# Designing a nanobody against a CdiI immunity protein

The target is a CdiI immunity protein domain-containing protein from Stenotrophomonas.

Target sequence: MKFRFDFSLFYSPTQPYGCVTGYLEMPSAPALGELVQMFGEGEDGVQLALRVDAVLEADPDQPRTLMLEDHVADGFAEAELLARCLEQVHKFFVDVY

Starting nanobody sequence: EVQLLESGGGLVQPGGSLRLSCAASGRTSSIFKMAWFRQAPGKERELVSEIYGGRPLFYADSVKGRFTISRDNSKNTLYLQMNSLKPEDTAVYYCNARLREVDDRSRYWGQGTLVTVSS

Backbone model:
């Protein structure tokens, strides 16, 4: 099943960097609180898994949306590295604030 | 295309209140999320609050308990009720809309409305 996802990327607990959207293929709708692996650890040691905060109803032309927990990177440089990875390697869309 | 028009900014004394509005027009049925951002002179833009439909998703710590985001979907209007205003709240406030598309056409900004909190 195809889902849209949405989460915010922060570079500190109080400072947002941007938001991330994209699509995921899953066998079925995840449960609330379920950990969804966005991507696994590569050779650079970077991985990302996020818990489901909400599963939103589909619109007529769009799949259901997974609202994922926000992710807090350890500083601005780490957030930029992760954002580049999300866009370039995983083809997710990052909207920088 | 979506157009956003903010209003309600102005000069207010510390402790005062203001209500900002953002009227959305155009392809408003595609709007997924809306948000208020602000930018003070010499500072980076920060996310103030975000809403999905009528459900608030986020408040910055600096505004929690003082600001309330709301949205009237029938009128395609986003609101920010700002109470107990402080000089630190002085900024240009921007309305932002996120559309369901997953590309660079998925976001739109208003022109901003100035809020000045000063005695």

All structures and binding outcomes here are computed, not measured.

## 1. Positions 99 and 100

The binder, numbered sequentially along its chain, takes glutamate in place of both Leu99 and Arg100 in CDR3. Leu99 only grazes the target's Arg4. Arg100 makes a backbone hydrogen bond to Arg4, lies against Asp59 and Gln62, and forms a salt bridge with Asp59.

With this variant, binding is expected to decrease relative to the starting design. No reliable complex emerges. Reversing the charge beside Asp59 is a plausible cause, though the two substitutions cannot be separated.

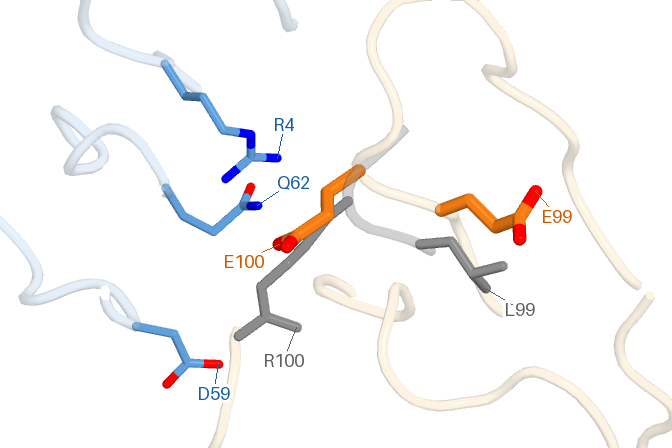
Glutamate in place of Leu99 and Arg100 near the target's Arg4, Asp59 and Gln62, with old side chains gray, new ones orange and target residues blue. Dashes in these pictures mark polar contacts in a single prediction; only those that persist from model to model count as bonds in the text.

## 2. Position 98

Next comes threonine in place of Arg98, a CDR3 residue that rests on the target's Cys19 and pairs with Asp95.

Introduced into this binder, threonine is a predicted setback for binding. The binding mode becomes uncertain, perhaps because the short, branched side chain gives up those contacts with nothing to compensate.

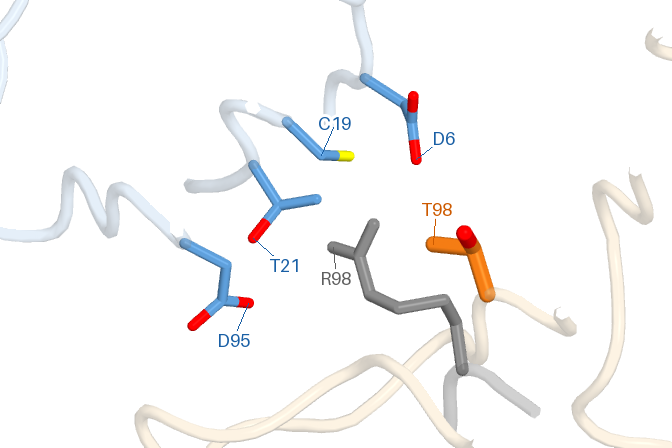
Threonine in place of Arg98, with the target's Asp6, Cys19, Thr21 and Asp95.

## 3. Positions 103 and 104

This round puts serine in place of Asp103 and proline in place of Asp104, both in CDR3. Asp103 brushes the target's Phe93, while Asp104 lies against it.

The pair, as modeled, appears to enhance binding and becomes the running best. Ser103 makes a backbone hydrogen bond to the target's Thr21, and Pro104 sits on Phe93. A nonpolar ring probably suits that aromatic surface better than a carboxylate, although neither substitution is tested alone.

The pose also shifts. The binder's Phe37 picks up the target's Pro16, while Leu47 trades Pro16 for Phe10 and a backbone hydrogen bond with Thr14. The binder's Lys33 loses its salt bridge to Asp6, and Phe58 leaves Phe10.

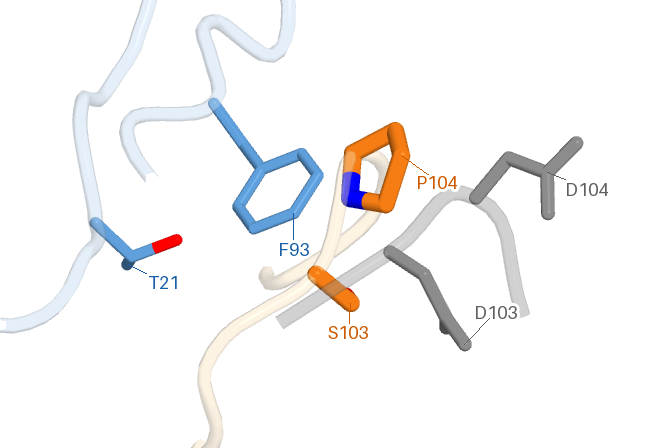
Serine in place of Asp103 and proline in place of Asp104, with the target's Thr21 and Phe93.

## 4. Position 32

Consider serine in place of Phe32, whose ring in CDR1 covers the target's Asp6, Leu56 and Met67.

Predicted binding goes down sharply, and the binder finds no dependable placement. Serine is presumably too small and polar to cover leucine and methionine.

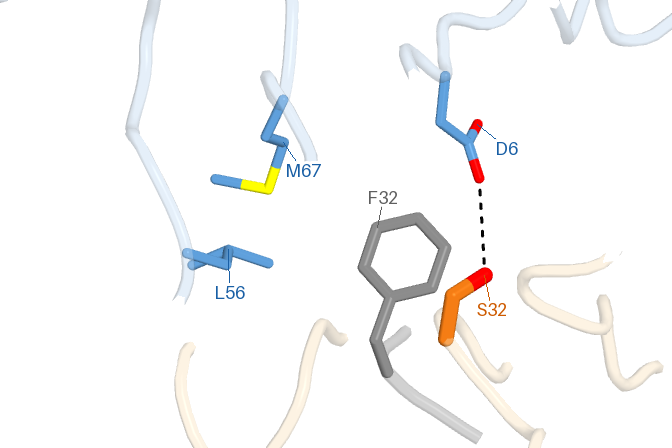
Serine in place of Phe32, with the target's Asp6, Leu56 and Met67.

## 5. Position 33

Here CDR1 takes arginine in place of Lys33. In the running best, the lysine lies along the target's Met67 and forms a salt bridge with Asp70.

Predicted binding with arginine worsens. Both interactions survive, so the contacts do not explain the decline.

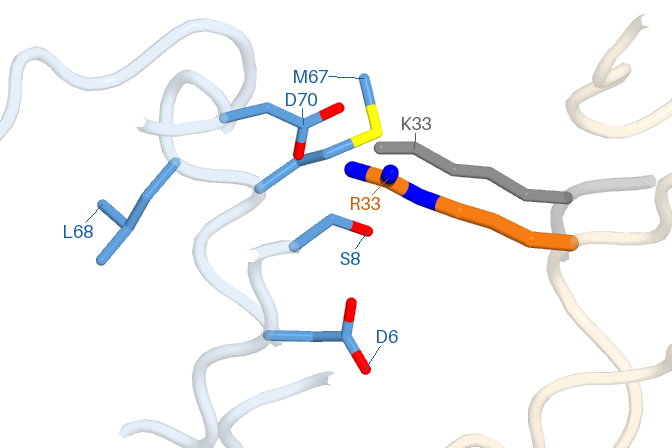
Arginine in place of Lys33, with the target's Asp6, Ser8, Met67, Leu68 and Asp70.

## 6. Position 52

The substitution is alanine in place of Tyr52, a CDR2 residue resting on the target's Leu56 and Met67.

Binding is expected to fall far below that of the running best. The complex is no longer well defined. A methyl group probably leaves bare much of the hydrophobic patch that the ring covers.

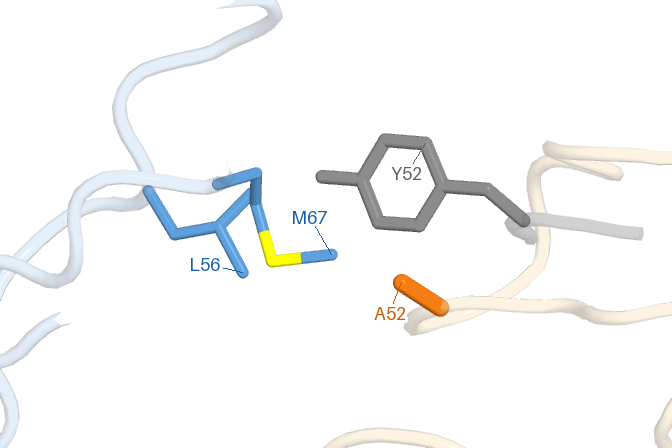
Alanine in place of Tyr52, with the target's Leu56 and Met67.

## 7. Position 55

Now CDR2 receives tyrosine in place of Arg55, which has only glancing contact with the target's Met67.

This is a major predicted setback, leaving the binder's position unresolved. So faint an original contact does not explain so large an effect.

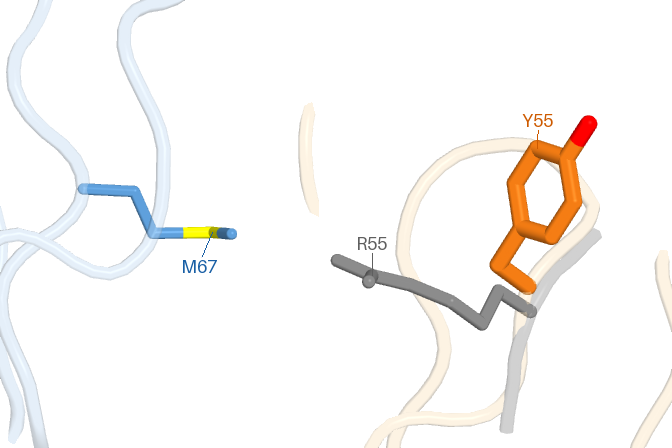
Tyrosine in place of Arg55, with the target's Met67.

## 8. Positions 33 and 58

Arginine in place of Lys33 is combined with tyrosine in place of Phe58. The lysine contacts the target's Met67 and Asp70, and the phenylalanine, in CDR2, leans on Thr14.

In the model, the combination appears to impair binding severely, and no trustworthy pose results. Arg33 alone costs less, which suggests that the added hydroxyl at 58 contributes, at least in this pairing.

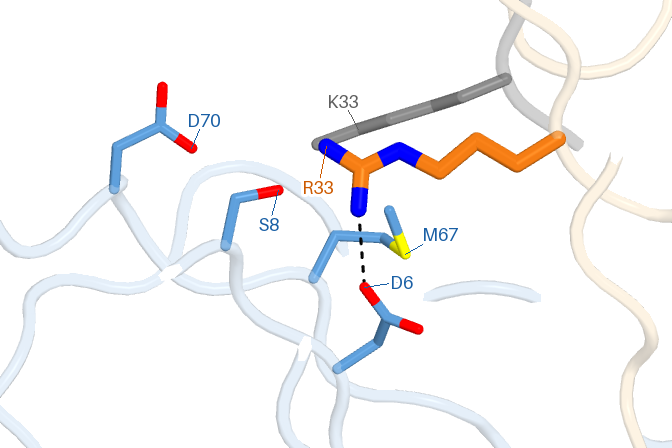
Arginine in place of Lys33, with the target's Asp6, Ser8, Met67 and Asp70.

## 9. Positions 55 and 98

Tyrosine in place of Arg55, at the edge of the target's Met67, is joined by lysine in place of Arg98. In the current pose, Arg98 pairs with the target's Asp6, hydrogen-bonds to Ser8 and the Phe7 backbone, and touches Cys19.

Computed binding drops steeply, with no settled complex. Tyr55 does this by itself, so we learn little about lysine at 98.

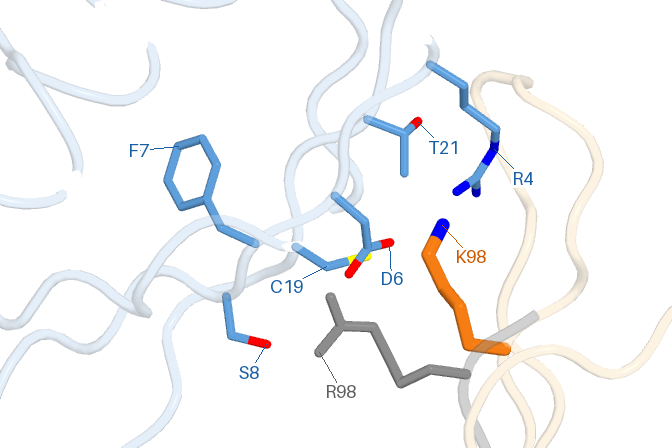
Lysine in place of Arg98, with the target's Arg4, Asp6, Phe7, Ser8, Cys19 and Thr21.

## 10. Position 32

This round tries aspartate in place of Phe32, the ring over the target's Asp6, Leu56 and Met67.

Predicted binding worsens greatly, and the pose is uncertain. Like serine, aspartate probably cannot cover the hydrophobic patch, and its charge may also repel Asp6.

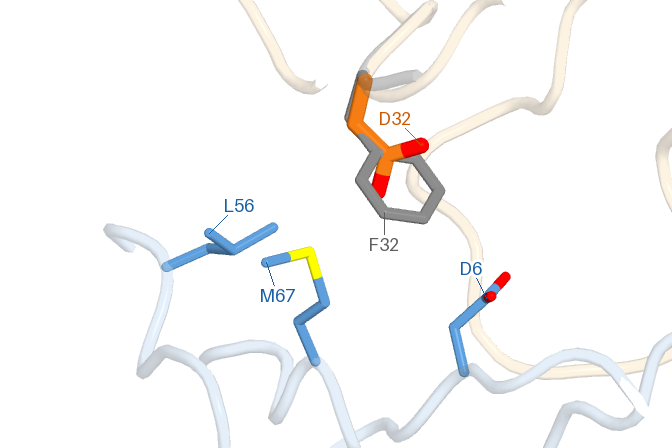
Aspartate in place of Phe32, laid onto the earlier design's pose, with the target's Asp6, Leu56 and Met67.

## 11. Positions 33 and 105

Arginine in place of Lys33 now accompanies glutamate in place of Arg105. Lys33 meets the target's Met67 and Asp70, while Arg105, in CDR3, just reaches Asp95.

Binding is expected to decrease greatly relative to the running best. No clear arrangement of the chains emerges. A negative charge near Asp95 may compound the cost of Arg33, but glutamate is not tested alone.

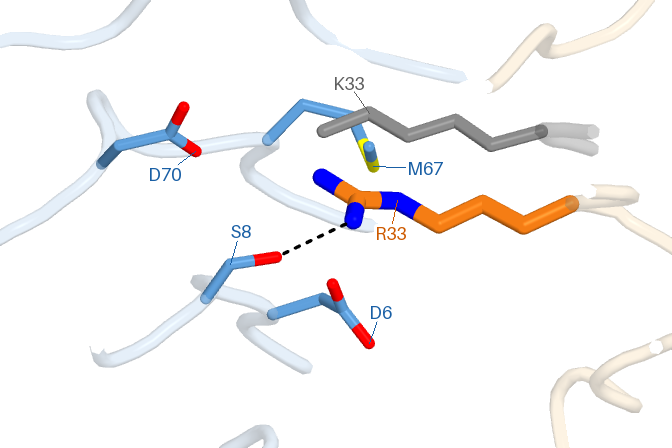
Arginine in place of Lys33, with the target's Asp6, Ser8, Met67 and Asp70.

## 12. Position 98

Next is tyrosine in place of Arg98, which engages the target's Asp6, Phe7, Ser8 and Cys19.

Tyrosine is a large setback for predicted binding, and the binder cannot be placed reliably. The rigid ring may crowd this site while leaving Asp6 without a charged partner.

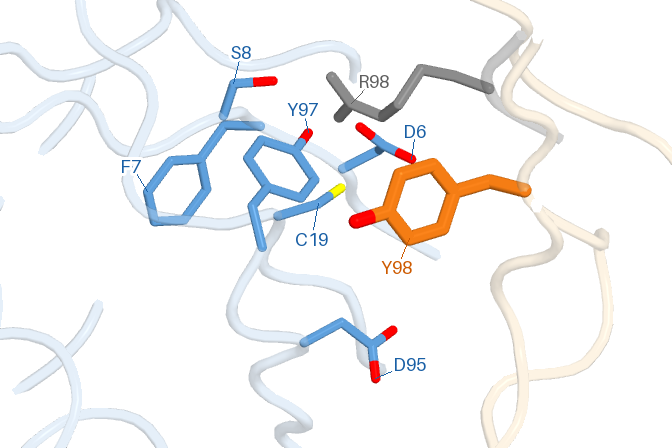
Tyrosine in place of Arg98, with the target's Asp6, Phe7, Ser8, Cys19, Asp95 and Tyr97.

## 13. Position 98

The substitution is glycine in place of Arg98, the same side chain that reaches the target's Asp6, Phe7, Ser8 and Cys19.

As modeled, glycine appears to enhance binding greatly, and it joins Ser103 and Pro104 in the running best. Gly98 makes no steady contact with the target. Instead, the binder's Arg107 gains a salt bridge to Asp6 and Tyr52 reaches Ala54, while Lys33 leaves Met67.

Removing the side chain probably gives Arg107 room, or lets the loop bend more favorably. Threonine and tyrosine would offer less of either freedom. A residue rich in contacts is therefore not necessarily the best occupant of its position.

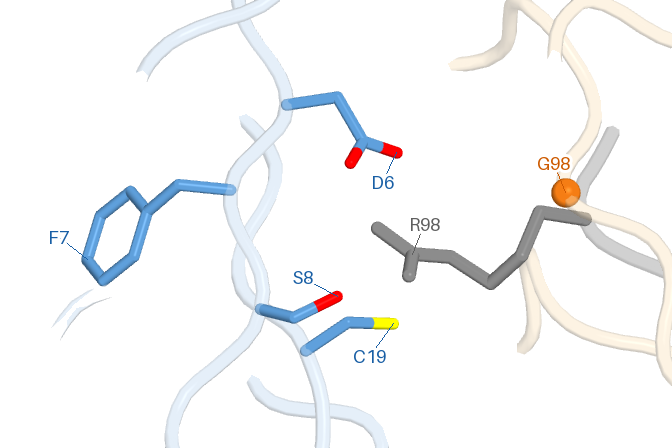
Glycine in place of Arg98, with the target's Asp6, Phe7, Ser8 and Cys19.

## 14. Positions 100 and 103

The binder takes serine in place of Arg100 and phenylalanine in place of Ser103. Arg100 pairs with the target's Asp59, touches Leu56 and makes a backbone hydrogen bond to Arg4, despite their neighboring positive charges. Ser103 makes its backbone hydrogen bond to Thr21.

Predicted binding goes far down, with no credible pose. As in round 1, losing the Asp59 salt bridge is a suspect, but the bulk of Phe103 could also be responsible.

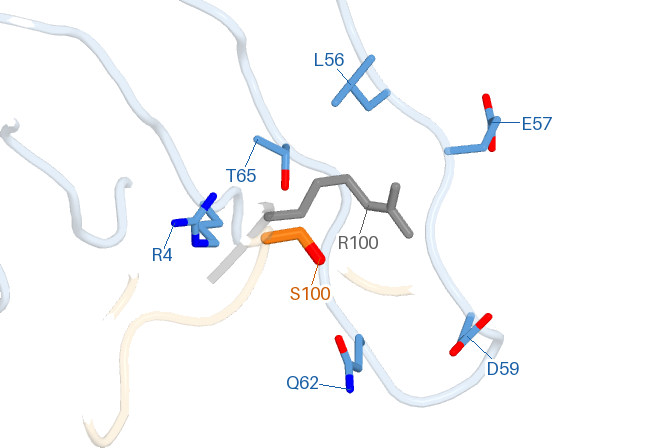
Serine in place of Arg100, with the target's Arg4, Leu56, Glu57, Asp59, Gln62 and Thr65.

## 15. Positions 52 and 107

Here we have proline in place of Tyr52 and lysine in place of Arg107. Tyr52 covers the target's Ala54, Leu56 and Met67. Arg107 pairs with Asp6, hydrogen-bonds to Ser8, lies against Cys19 and Tyr97, and makes a backbone hydrogen bond to Asp95.

Computed binding with this pair worsens markedly, and the complex is poorly defined. Losing the ring at 52 may suffice, as round 6 suggests. Lysine may also be unable to reproduce arginine's spread of hydrogen bonds.

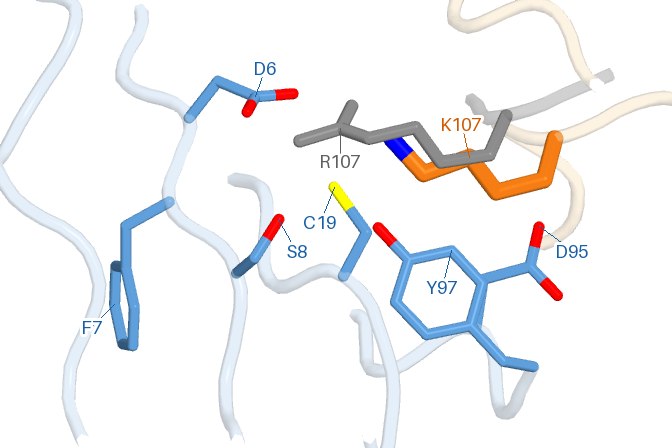
Lysine in place of Arg107, with the target's Asp6, Phe7, Ser8, Cys19, Asp95 and Tyr97.

## 16. Positions 32 and 103

This round pairs tyrosine in place of Phe32 with threonine in place of Ser103. Phe32 covers the target's Asp6, Leu56 and Met67, and Ser103 bonds to Thr21.

Binding is expected to end up well below the running best, by a large margin. Tyr32 touches and hydrogen-bonds to Asp6 but no longer contacts Leu56 or Met67. Thr103 keeps the backbone bond to Thr21, while the binder's Ser106 loses its backbone bond to Asp95. The hydroxyl may draw the ring off the hydrophobic patch, though threonine's share remains unknown.

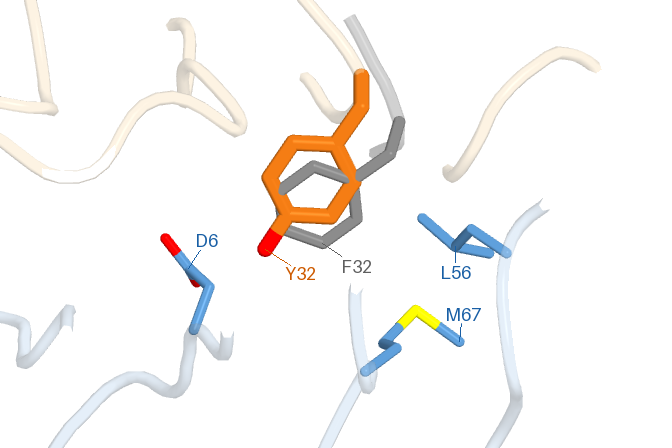
Tyrosine in place of Phe32, with the target's Asp6, Leu56 and Met67.

## 17. Position 101

CDR3 takes methionine in place of Glu101, which only skims the target's Arg4 and Thr21.

This is predicted to be a roughly neutral change, and it is not carried forward. Methionine's contacts are equally faint, suggesting a peripheral position. The binder's Val102 loses contact with Thr21, and Ser106 its backbone bond to Asp95, at little apparent cost.

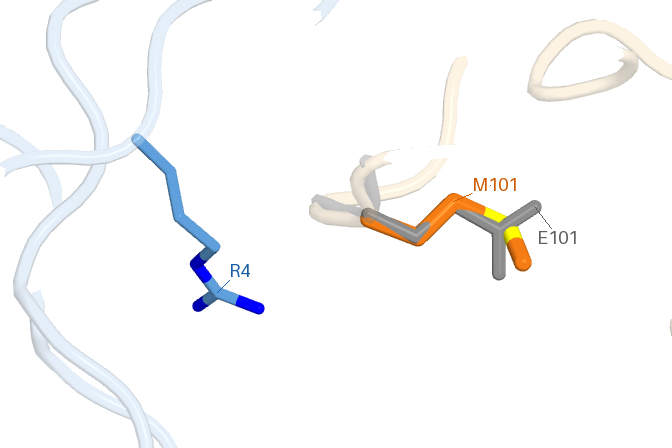
Methionine in place of Glu101, with the target's Arg4.

## What this target wants from a binder

The best design overall comes from round 13 and carries Gly98, Ser103 and Pro104. It is predicted to bind far better than the starting design, with a confidently modeled interface.

Final sequence: EVQLLESGGGLVQPGGSLRLSCAASGRTSSIFKMAWFRQAPGKERELVSEIYGGRPLFYADSVKGRFTISRDNSKNTLYLQMNSLKPEDTAVYYCNAGLREVSPRSRYWGQGTLVTVSS

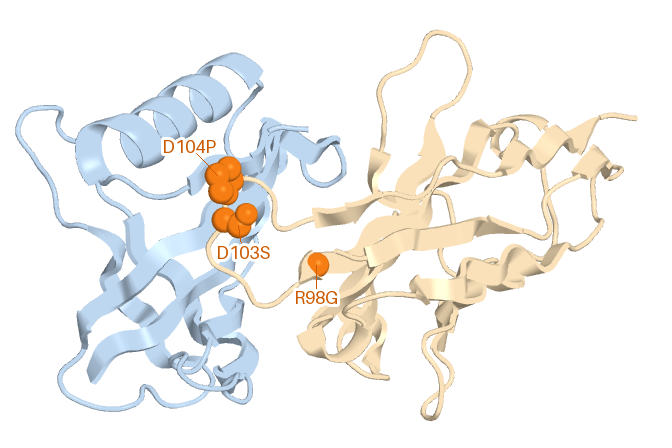
The whole final complex, with the target pale blue, the binder pale orange and side chains that differ from the start as orange spheres.

The predictions favor aromatic cover for the target's Leu56 and Met67, supplied by the binder's Phe32 and Tyr52. They also favor positive partners for the target's aspartates: Lys33 for Asp70, Arg100 for Asp59 and Arg107 for Asp6. The evidence for the two arginines comes only from paired substitutions.

In CDR3, the predictions prefer glycine at 98, probably for the room it leaves, and Ser103 with Pro104 beside the target's Thr21 and Phe93. Position 101 tolerates methionine. The binder's Val102 and framework residues Phe37, Glu44, Glu46, Leu47 and Trp109 also meet the target, but remain untested.

The predictions argue against small or charged residues at 32, loss of the ring at 52, arginine at 33, tyrosine at 55, and threonine or tyrosine at 98. More tentatively, they discourage tyrosine at 32 or 58 and negative charges near the target's Asp59 or Asp95.